A nanobody against ribosomal protein S20

The binder covers a mostly helical surface of 30S ribosomal protein S20 from Bacillaceae, where charged and polar side chains surround a small hydrophobic patch. Every structure and outcome here is a computed prediction, and none comes from a binding experiment.

Target sequence: MANTPQAVKRIKINGDKRKRNQAIRTDMRSAIRQVQTAVKAKNAEEAQEKLGTAISKIDKAVQRNILQKNNGDRKKSKLMQEVNSVK

Starting nanobody: QVQLVESGGGLVQAGASLRLSCAASGSISSSSIYNMGWYRQAPGKQRELVAAIIPKYGFTNYADSVKGRFTISRDRAKNMVYLQMNSLKPEDTAVYYCNFILYIGGERYKSWGQGTQVTVSS

Structure prediction before any mutation:
Amino acid sequence: MANTPQAVKRIKINGDKRKRNQAIRTDMRSAIRQVQTAVKAKNAEEAQEKLGTAISKIDKAVQRNILQKNNGDRKKSKLMQEVNSVK
Amino acid sequence: QVQLVESGGGLVQAGASLRLSCAASGSISSSSIYNMGWYRQAPGKQRELVAAIIPKYGFTNYADSVKGRFTISRDRAKNMVYLQMNSLKPEDTAVYYCNFILYIGGERYKSWGQGTQVTVSS
């Protein structure tokens, strides 16, 4: 195990990083969809809860340079407007 | 584990005001708190959202039945949320619960207080 060549170790590290970034992107998109689903169902409680989670996932994606800050801000603003419409 | 403690409930006459407070016990970072809310449950009824605030942005949401009468606010430094309840009506009688949603170490936590009774007599 510890005898693996340096090149093979570097390939595994890069592959793990790509998988982690893909998971962050998928997690963010799933959280956004959950807000939109709650809004469509007119469930104000669930929409508010899911909004908090979605904002957290968007902020994480921006922090990891997966999203540009302006793109993250637009996504958050749109979700806030959608949740506000459930009233 | 984070515990929430509500205070400020009581028995009042219709038209009166009350201010509810909710504090998180224990040491938590204000940046971990992603949503603060007040919910209420009257006997025989389902719990309903009264008001909520996203503390980082100050984004608020109110039930239609309390809009214009109730105001949610927070103190991020103290990890506290407040509900100012004006022009109280008998229909506002319920147990009021605060709720925080936290993100700690990538894990989501939903914490509830034990509730404070608000009774509005006519």
């Amino acid at each position: 195990m510890a005898n693996t060549p340096q090149a093979v170790k570097r390939i595994k590290i890069n592959g793990d990083k790509r998988k982690r970034n893909q998971a962050i992107r998928t997690d963010m998109r799933s959280a956004i969809r959950q807000v939109q689903t709650a809004v469509k169902a007119k469930n104000a409680e669930e929409a508010q809860e899911k909004l908090g989670t979605a904002i957290s996932k968007i902020d994480k994606a921006v922090q990891r340079n997966i999203l540009q800050k302006n793109n993250g801000d637009r996504k958050k603003s749109k979700l806030m407007q959608e949740v506000n419409s459930v009233k | 584990q984070v515990q929430l403690v509500e205070s400020g409930g009581g028995l009042v006459q219709a038209g009166a005001s009350l201010r509810l407070s909710c504090a998180a016990s224990g040491s938590i970072s204000s940046s971990s708190i992603y949503n603060m809310g007040w919910y209420r449950q009257a006997p025989g009824k389902q719990r309903e959202l009264v008001a909520a605030i996203i503390p980082k942005y100050g984004f608020t949401n109110y039930a239609d039945s309390v809009k214009g009468r109730f105001t949610i606010s927070r103190d991020r430094a103290k990890n506290m949320v407040y509900l100012q309840m004006n022009s109280l009506k008998p229909e506002d009688t319920a147990v009021y619960y605060c709720n925080f949603i936290l993100y700690i170490g990538g894990e989501r936590y939903k914490s509830w207080g034990q509730g404070t009774q608000v009774t509005v007599s006519s």

Numbering is sequential along each chain, with no antibody scheme applied. Each step edits the nanobody and is judged against the incumbent, the best design up to that point.

At the start, the binder's CDR2 loop lies against the target's Leu51 and Met80, and its CDR1 reaches the target's Gln48 and Ser56. CDR3 and the framework form salt bridges with the target's Glu49 and Glu45, respectively.

Q: What does N35S, in CDR1, do to the starting design?

A: By the model, the variant is about as likely to bind. Asn35 hydrogen-bonds to the target's Gln48, and the shorter serine makes the same bond, which may be why little changes. The starting design remains the incumbent.

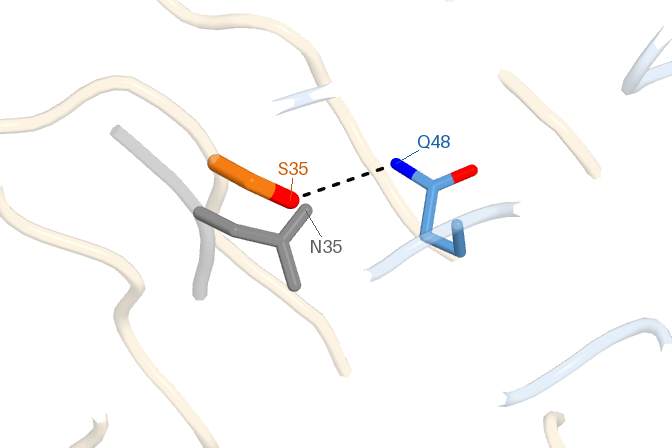
N35S beside the target's Gln48, with the old side chain gray, the new one orange and target residues blue. Throughout, dashed lines are the polar contacts of just the one model drawn; a bond that most other predictions lack is treated as absent in the text.

Q: How do Y34W in CDR1 and Y57M in CDR2 fare together?

A: The model finds the pair less likely to bind, so it is dropped. Tyr34 rests against the target's Ser56, while Tyr57 hydrogen-bonds to the target's Lys76 and covers Met80. Tryptophan adds bulk and methionine lacks the hydroxyl, but the variant cannot be placed reliably, and neither edit can be singled out.

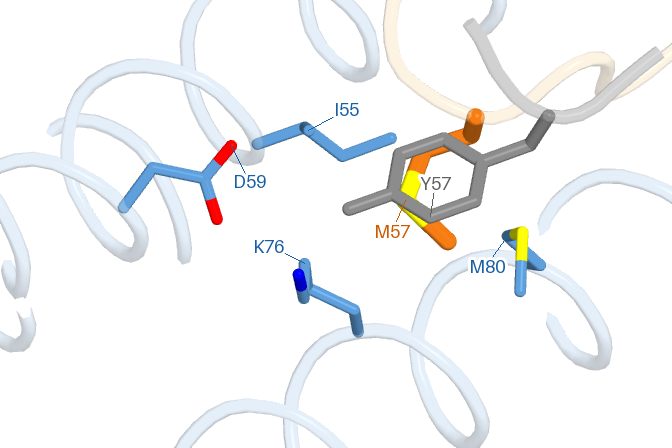
Y57M with the target's Ile55, Asp59, Lys76 and Met80.

Q: What follows from F59R, in CDR2?

A: Binding becomes less likely in the model, and the incumbent stays. Phe59 lies against the target's Met80, a natural partner for an aromatic ring. The arginine variant has no dependable pose, but a charge is plausibly a poor match for this greasy spot.

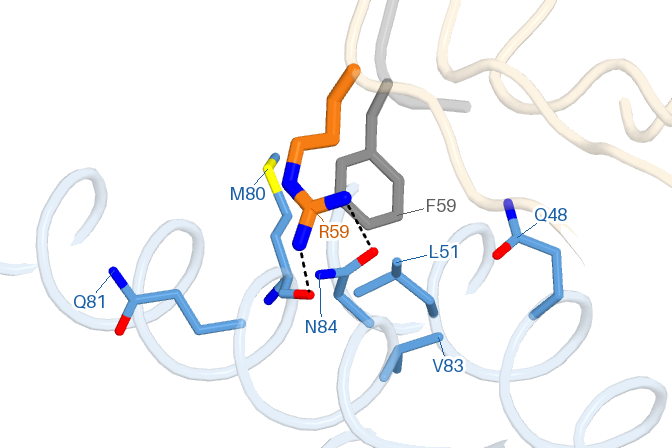
F59R with the target's Gln48, Leu51, Met80, Gln81, Val83 and Asn84.

Q: And I54H, in the same loop?

A: This variant is far less likely to bind, by the model, and is set aside. Ile54 makes a hydrophobic contact with the target's Leu51. Histidine is flat and more polar, so it may fit that surface badly, though the predicted arrangement is too uncertain to show it.

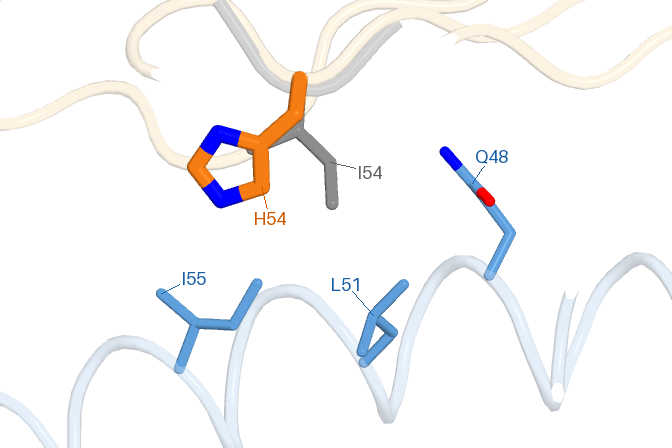
I54H laid onto the earlier pose, with the target's Gln48, Leu51 and Ile55.

Q: What happens with Y57E in CDR2 and R108P in CDR3?

A: The model rates this design more likely to bind, and it becomes the incumbent. Glu57 replaces the tyrosine's hydrogen bond to the target's Lys76 with a salt bridge and lies along the target's Ile55 and Met80, though it also sits near the like-charged Asp59. Pro108 gives up the arginine's salt bridge to the target's Glu49 and has no lasting contact of its own. The new charge pair is a plausible source of the gain, but the edits are not tested apart.

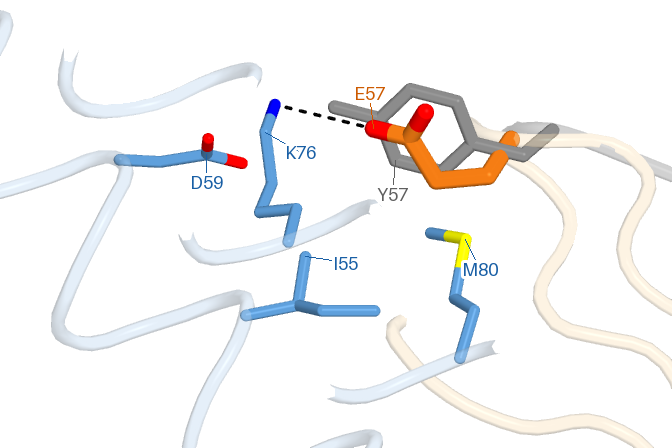
Y57E with the target's Ile55, Asp59, Lys76 and Met80.

Q: What is the effect of Y34G, in CDR1?

A: Predicted binding becomes more likely, and the edit joins the incumbent. The tyrosine's contact with the target's Ser56 goes, and glycine only grazes the target's Gly52. Elsewhere, the binder's Asn61 and Tyr103 gain hydrogen bonds to the target backbone at Ala44 and Thr53, respectively, while the binder's Tyr39 leaves the target's Glu45. Removing the ring may let the binder settle differently along the helix.

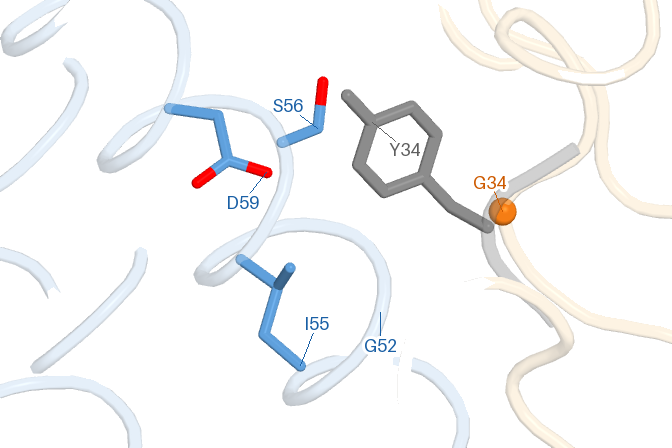
Y34G with the target's Gly52, Ile55, Ser56 and Asp59.

Q: How does N35Q, next door, compare?

A: It is far less likely to bind, according to the model, and is not kept. Asn35 now only brushes the target's Gln48, whereas the longer glutamine hydrogen-bonds to both its side chain and its backbone. However, the binder's Ile54 loses the target's Leu51 and Gly52, and its Tyr39 loses a hydrogen bond to the target's Glu49. The local gain seems to come at the expense of the wider fit.

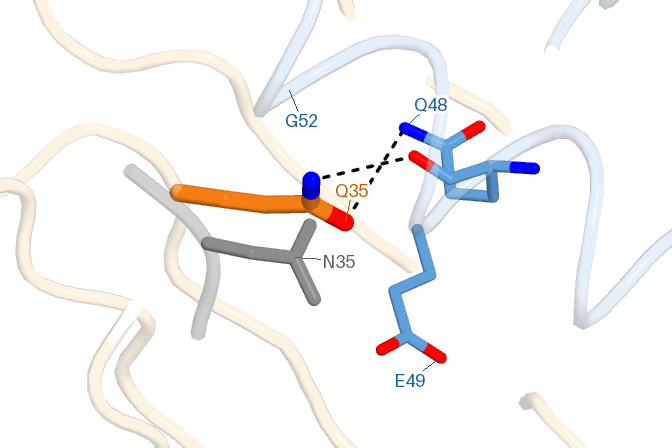
N35Q with the target's Gln48, Glu49 and Gly52.

Q: What does N35S do in the present incumbent?

A: This time the model makes binding far less likely, and Asn35 stays. Serine hydrogen-bonds to the target's Gln48, and the binder's Tyr39 and Arg47 engage the target's Glu45. Yet Tyr39 lets go of the target's Glu49, and the binder's Ile54 leaves the target's Gly52. An edit that was neutral in the starting design is costly here, so its effect depends on the surrounding sequence.

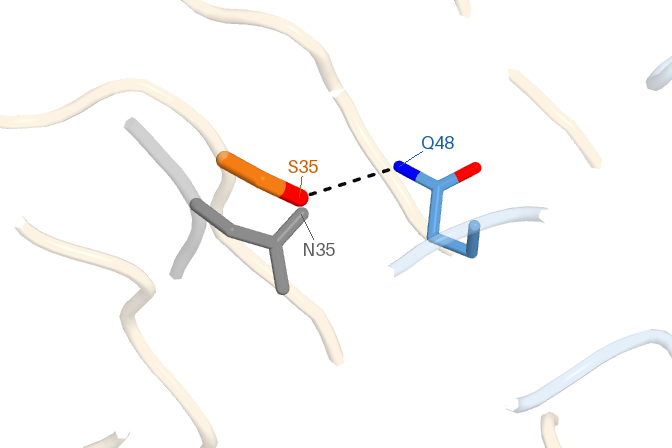
N35S with the target's Gln48.

Q: Where does I54Y, in CDR2, lead?

A: It leads to a design far less likely to bind in the model, and the incumbent holds. Ile54 nestles among the target's Gln48, Leu51, Gly52 and Ile55. Tyrosine adds a hydrogen bond to Gln48 but loses Gly52, and the binder shifts, pulling its Ala52 off the target's Gln48. The ring probably does not fit the space that isoleucine fills.

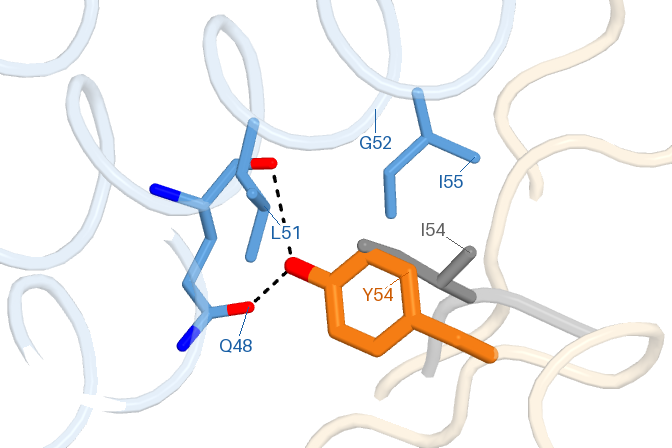
I54Y with the target's Gln48, Leu51, Gly52 and Ile55.

Q: What about I54F?

A: By the model it is less likely to bind, and it too is discarded. Phenylalanine keeps contact with the target's Gln48, Leu51 and Ile55, but Gly52 is lost and the binder moves again. The backbone of the binder's Phe59 also loses a hydrogen bond to the target's Gln48. The penalty is milder than with tyrosine, but hydrophobicity alone appears insufficient.

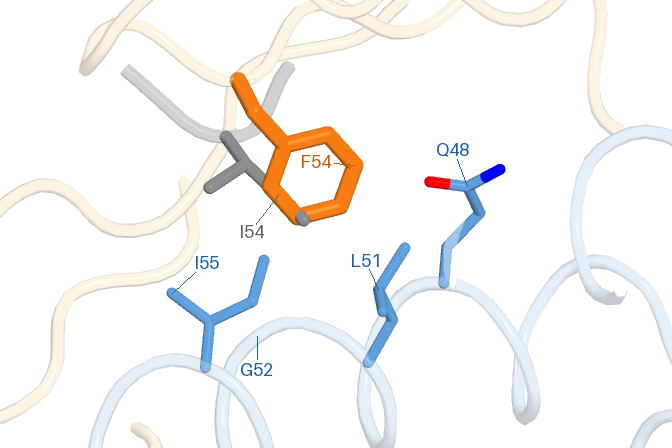
I54F with the target's Gln48, Leu51, Gly52 and Ile55.

Q: How do E57D in CDR2 and G106W in CDR3 turn out?

A: Together they lower the predicted chance of binding, and neither is retained. Asp57 keeps the salt bridge to the target's Lys76 and the contact with Met80, but the shorter side chain misses Ile55. Trp106 leans on the target's Ser56 and Lys60, replacing the glycine's backbone hydrogen bond to the target's Lys57. The binder's Ile54 also leaves the target's Leu51 and Gly52. Either edit could be responsible.

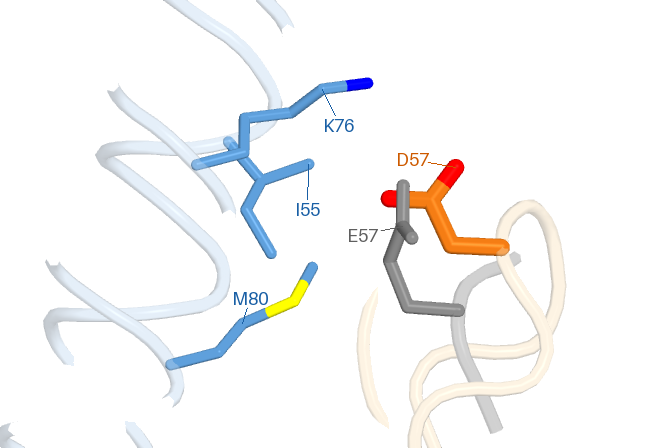
E57D with the target's Ile55, Lys76 and Met80.

Q: What comes of N35Q in CDR1 combined with P108R in CDR3?

A: The combination is far less likely to bind, by the model, and is rejected. The binder adopts a different pose. Gln35, in place of asparagine's faint contact with the target's Gln48, hydrogen-bonds to the target's Gln48 and Asn84 and touches Met80. Arg108, where proline had no stable partner, meets the target's Ala44 and bonds to the backbone of Val83 and Val86. N35Q alone already carries a large penalty, so the arginine's share is unclear.

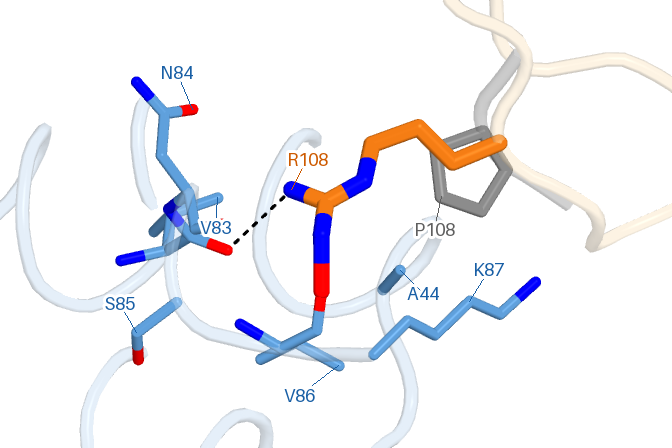
P108R with the old binder laid onto the new pose, showing the target's Ala44 and Val83 through Lys87.

Q: How does the model judge I54V?

A: It judges binding far less likely, so Ile54 stays. Valine is only one carbon smaller, yet no trustworthy pose emerges to replace the contacts with the target's Gln48, Leu51, Gly52 and Ile55. Since the rings also do worse, this site seems to need isoleucine's particular length and shape.

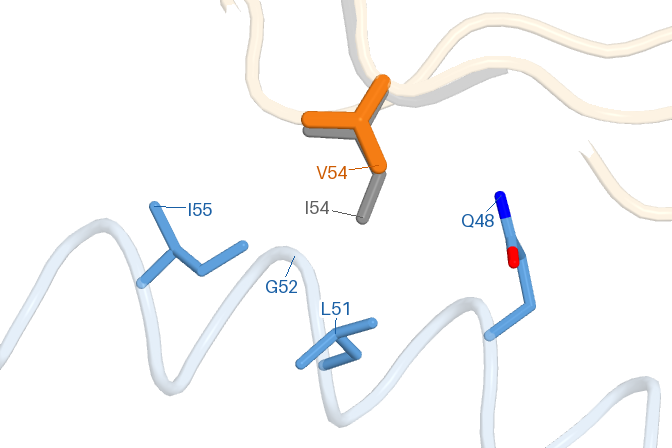
I54V laid onto the earlier pose, with the target's Gln48, Leu51, Gly52 and Ile55.

Q: What do A52V in CDR2 and I101V in CDR3 bring?

A: The modelled likelihood of binding falls steeply, and the incumbent is unchanged. Ala52 sits against the target's Gln48, and Ile101 against the target's Glu49. One edit could crowd its site and the other leave a gap, but with the variant's placement uncertain, the cause stays open.

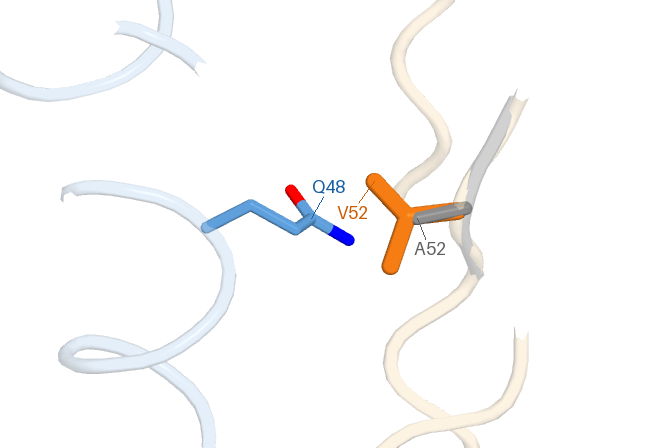
A52V laid onto the earlier pose, with the target's Gln48.

Q: What is the result of K56Y in CDR2 with Y103L in CDR3?

A: This pair is far less likely to bind in the model and goes no further. Lys56 forms a salt bridge with the target's Asp59. Tyr103 lies over the target's Thr53 and Ser56 and hydrogen-bonds to the threonine's side chain and backbone. Tyrosine lacks lysine's charge and leucine has no hydroxyl, but the model finds no convincing pose, and the two effects cannot be separated.

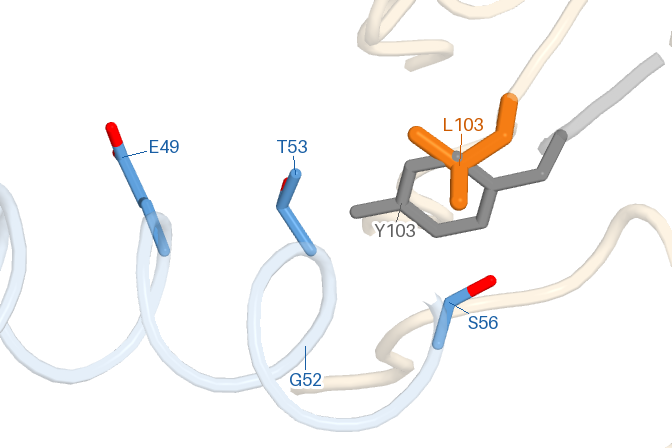
Y103L with the target's Glu49, Gly52, Thr53 and Ser56.

Q: How does N61H, in CDR2, perform?

A: The model considers it far less likely to bind, and Asn61 is kept. The asparagine hydrogen-bonds to the backbone of the target's Ala44 and touches the target's Gln48 and Lys87. A bulkier ring may be unable to copy that geometry, although the variant's position is too unsure to confirm this.

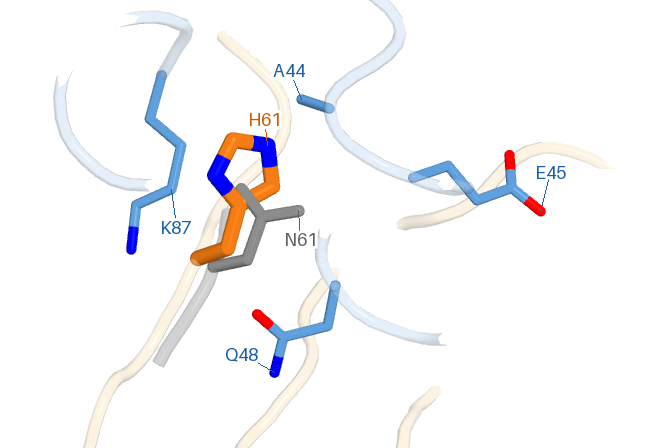
N61H laid onto the earlier pose, with the target's Ala44, Glu45, Gln48 and Lys87.

Q: What does N35T do in CDR1?

A: Binding is far less likely, by the model, and the edit is dropped. Like asparagine, threonine only skims the target's Gln48, and it also brushes Gly52. The binder shifts, its Tyr39 losing the target's Glu49 and its Ile54 the target's Gly52. In this background, asparagine seems to suit the overall fit better than serine, glutamine or threonine.

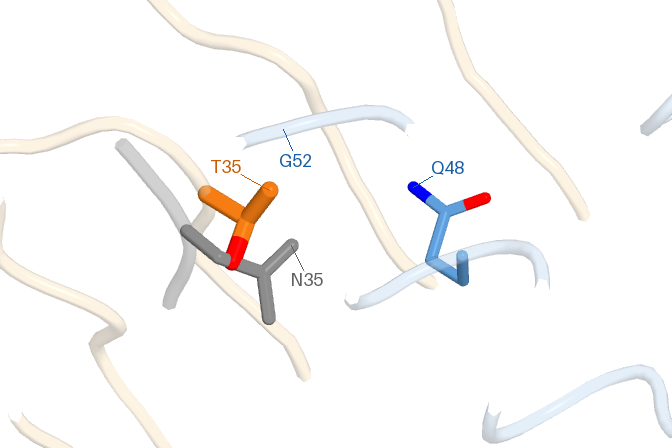
N35T with the target's Gln48 and Gly52.

Q: What happens with K56Q, in CDR2?

A: The design is more likely to bind, by the model, and takes over as the incumbent. The salt bridge to the target's Asp59 disappears, and glutamine finds no regular partner. The binder shifts, bringing its Asn35 against the target's Gln48 with a hydrogen bond to the backbone there, and its Tyr39 against the target's Glu45. Tyr39 loses the target's Glu49 and the binder's Ile54 loses the target's Gly52, just as in several unfavorable steps, so those losses cannot be decisive alone. The contacts do not fully explain the gain.

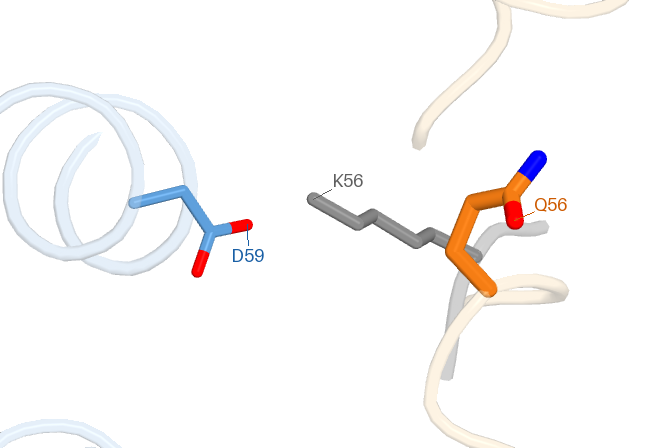
K56Q with the target's Asp59.

This design is the best overall, carrying Y34G, K56Q, Y57E and R108P. The model finds it far more likely to bind than the starting nanobody, with moderate confidence in the interface.

Final nanobody: QVQLVESGGGLVQAGASLRLSCAASGSISSSSIGNMGWYRQAPGKQRELVAAIIPQEGFTNYADSVKGRFTISRDRAKNMVYLQMNSLKPEDTAVYYCNFILYIGGEPYKSWGQGTQVTVSS

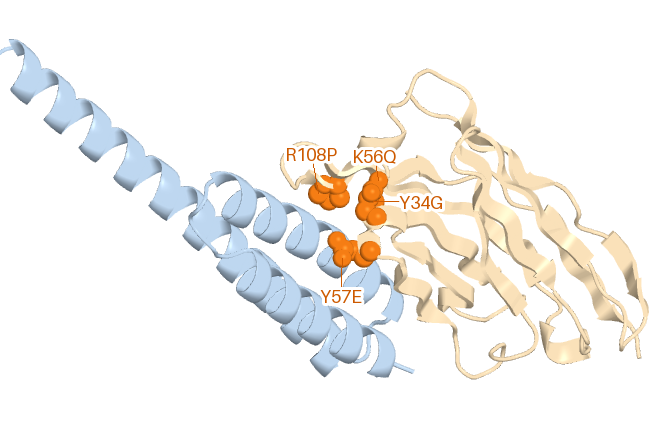
The whole final complex, with the target pale blue, the binder pale orange and side chains that differ from the start as orange spheres.

The predictions favor hydrophobic cover for the target's Leu51, Ile55, Met80 and Val83, supplied by the binder's Ile54 and Phe59. Beside them, the binder's Glu57 pairs with the target's Lys76 while lying along that patch. The target's Gln48 is best met by compact side chains: the binder's Asn35 and Asn61 for hydrogen bonds, and Ala52 for close contact. In CDR3, Ile101 rests on the target's Glu49 and Tyr103 covers the target's Gly52 and Thr53.

Around the edge, the predicted interface matches charges, pairing the binder's Arg47, Lys110, Glu107 and Asp64 with the target's Glu45, Glu49, Lys57 and Lys87, respectively, though no step tests these pairs. Elsewhere on the binder, the model prefers glycine to tyrosine at position 34 and glutamine to lysine at 56, although both edits give up a contact.

The predictions argue against rings or a shorter side chain at binder position 54, arginine at 59, histidine at 61, and replacing Asn35 in the improved background. They also warn against judging an edit by one new hydrogen bond, since the fit of the whole binder appears to matter more.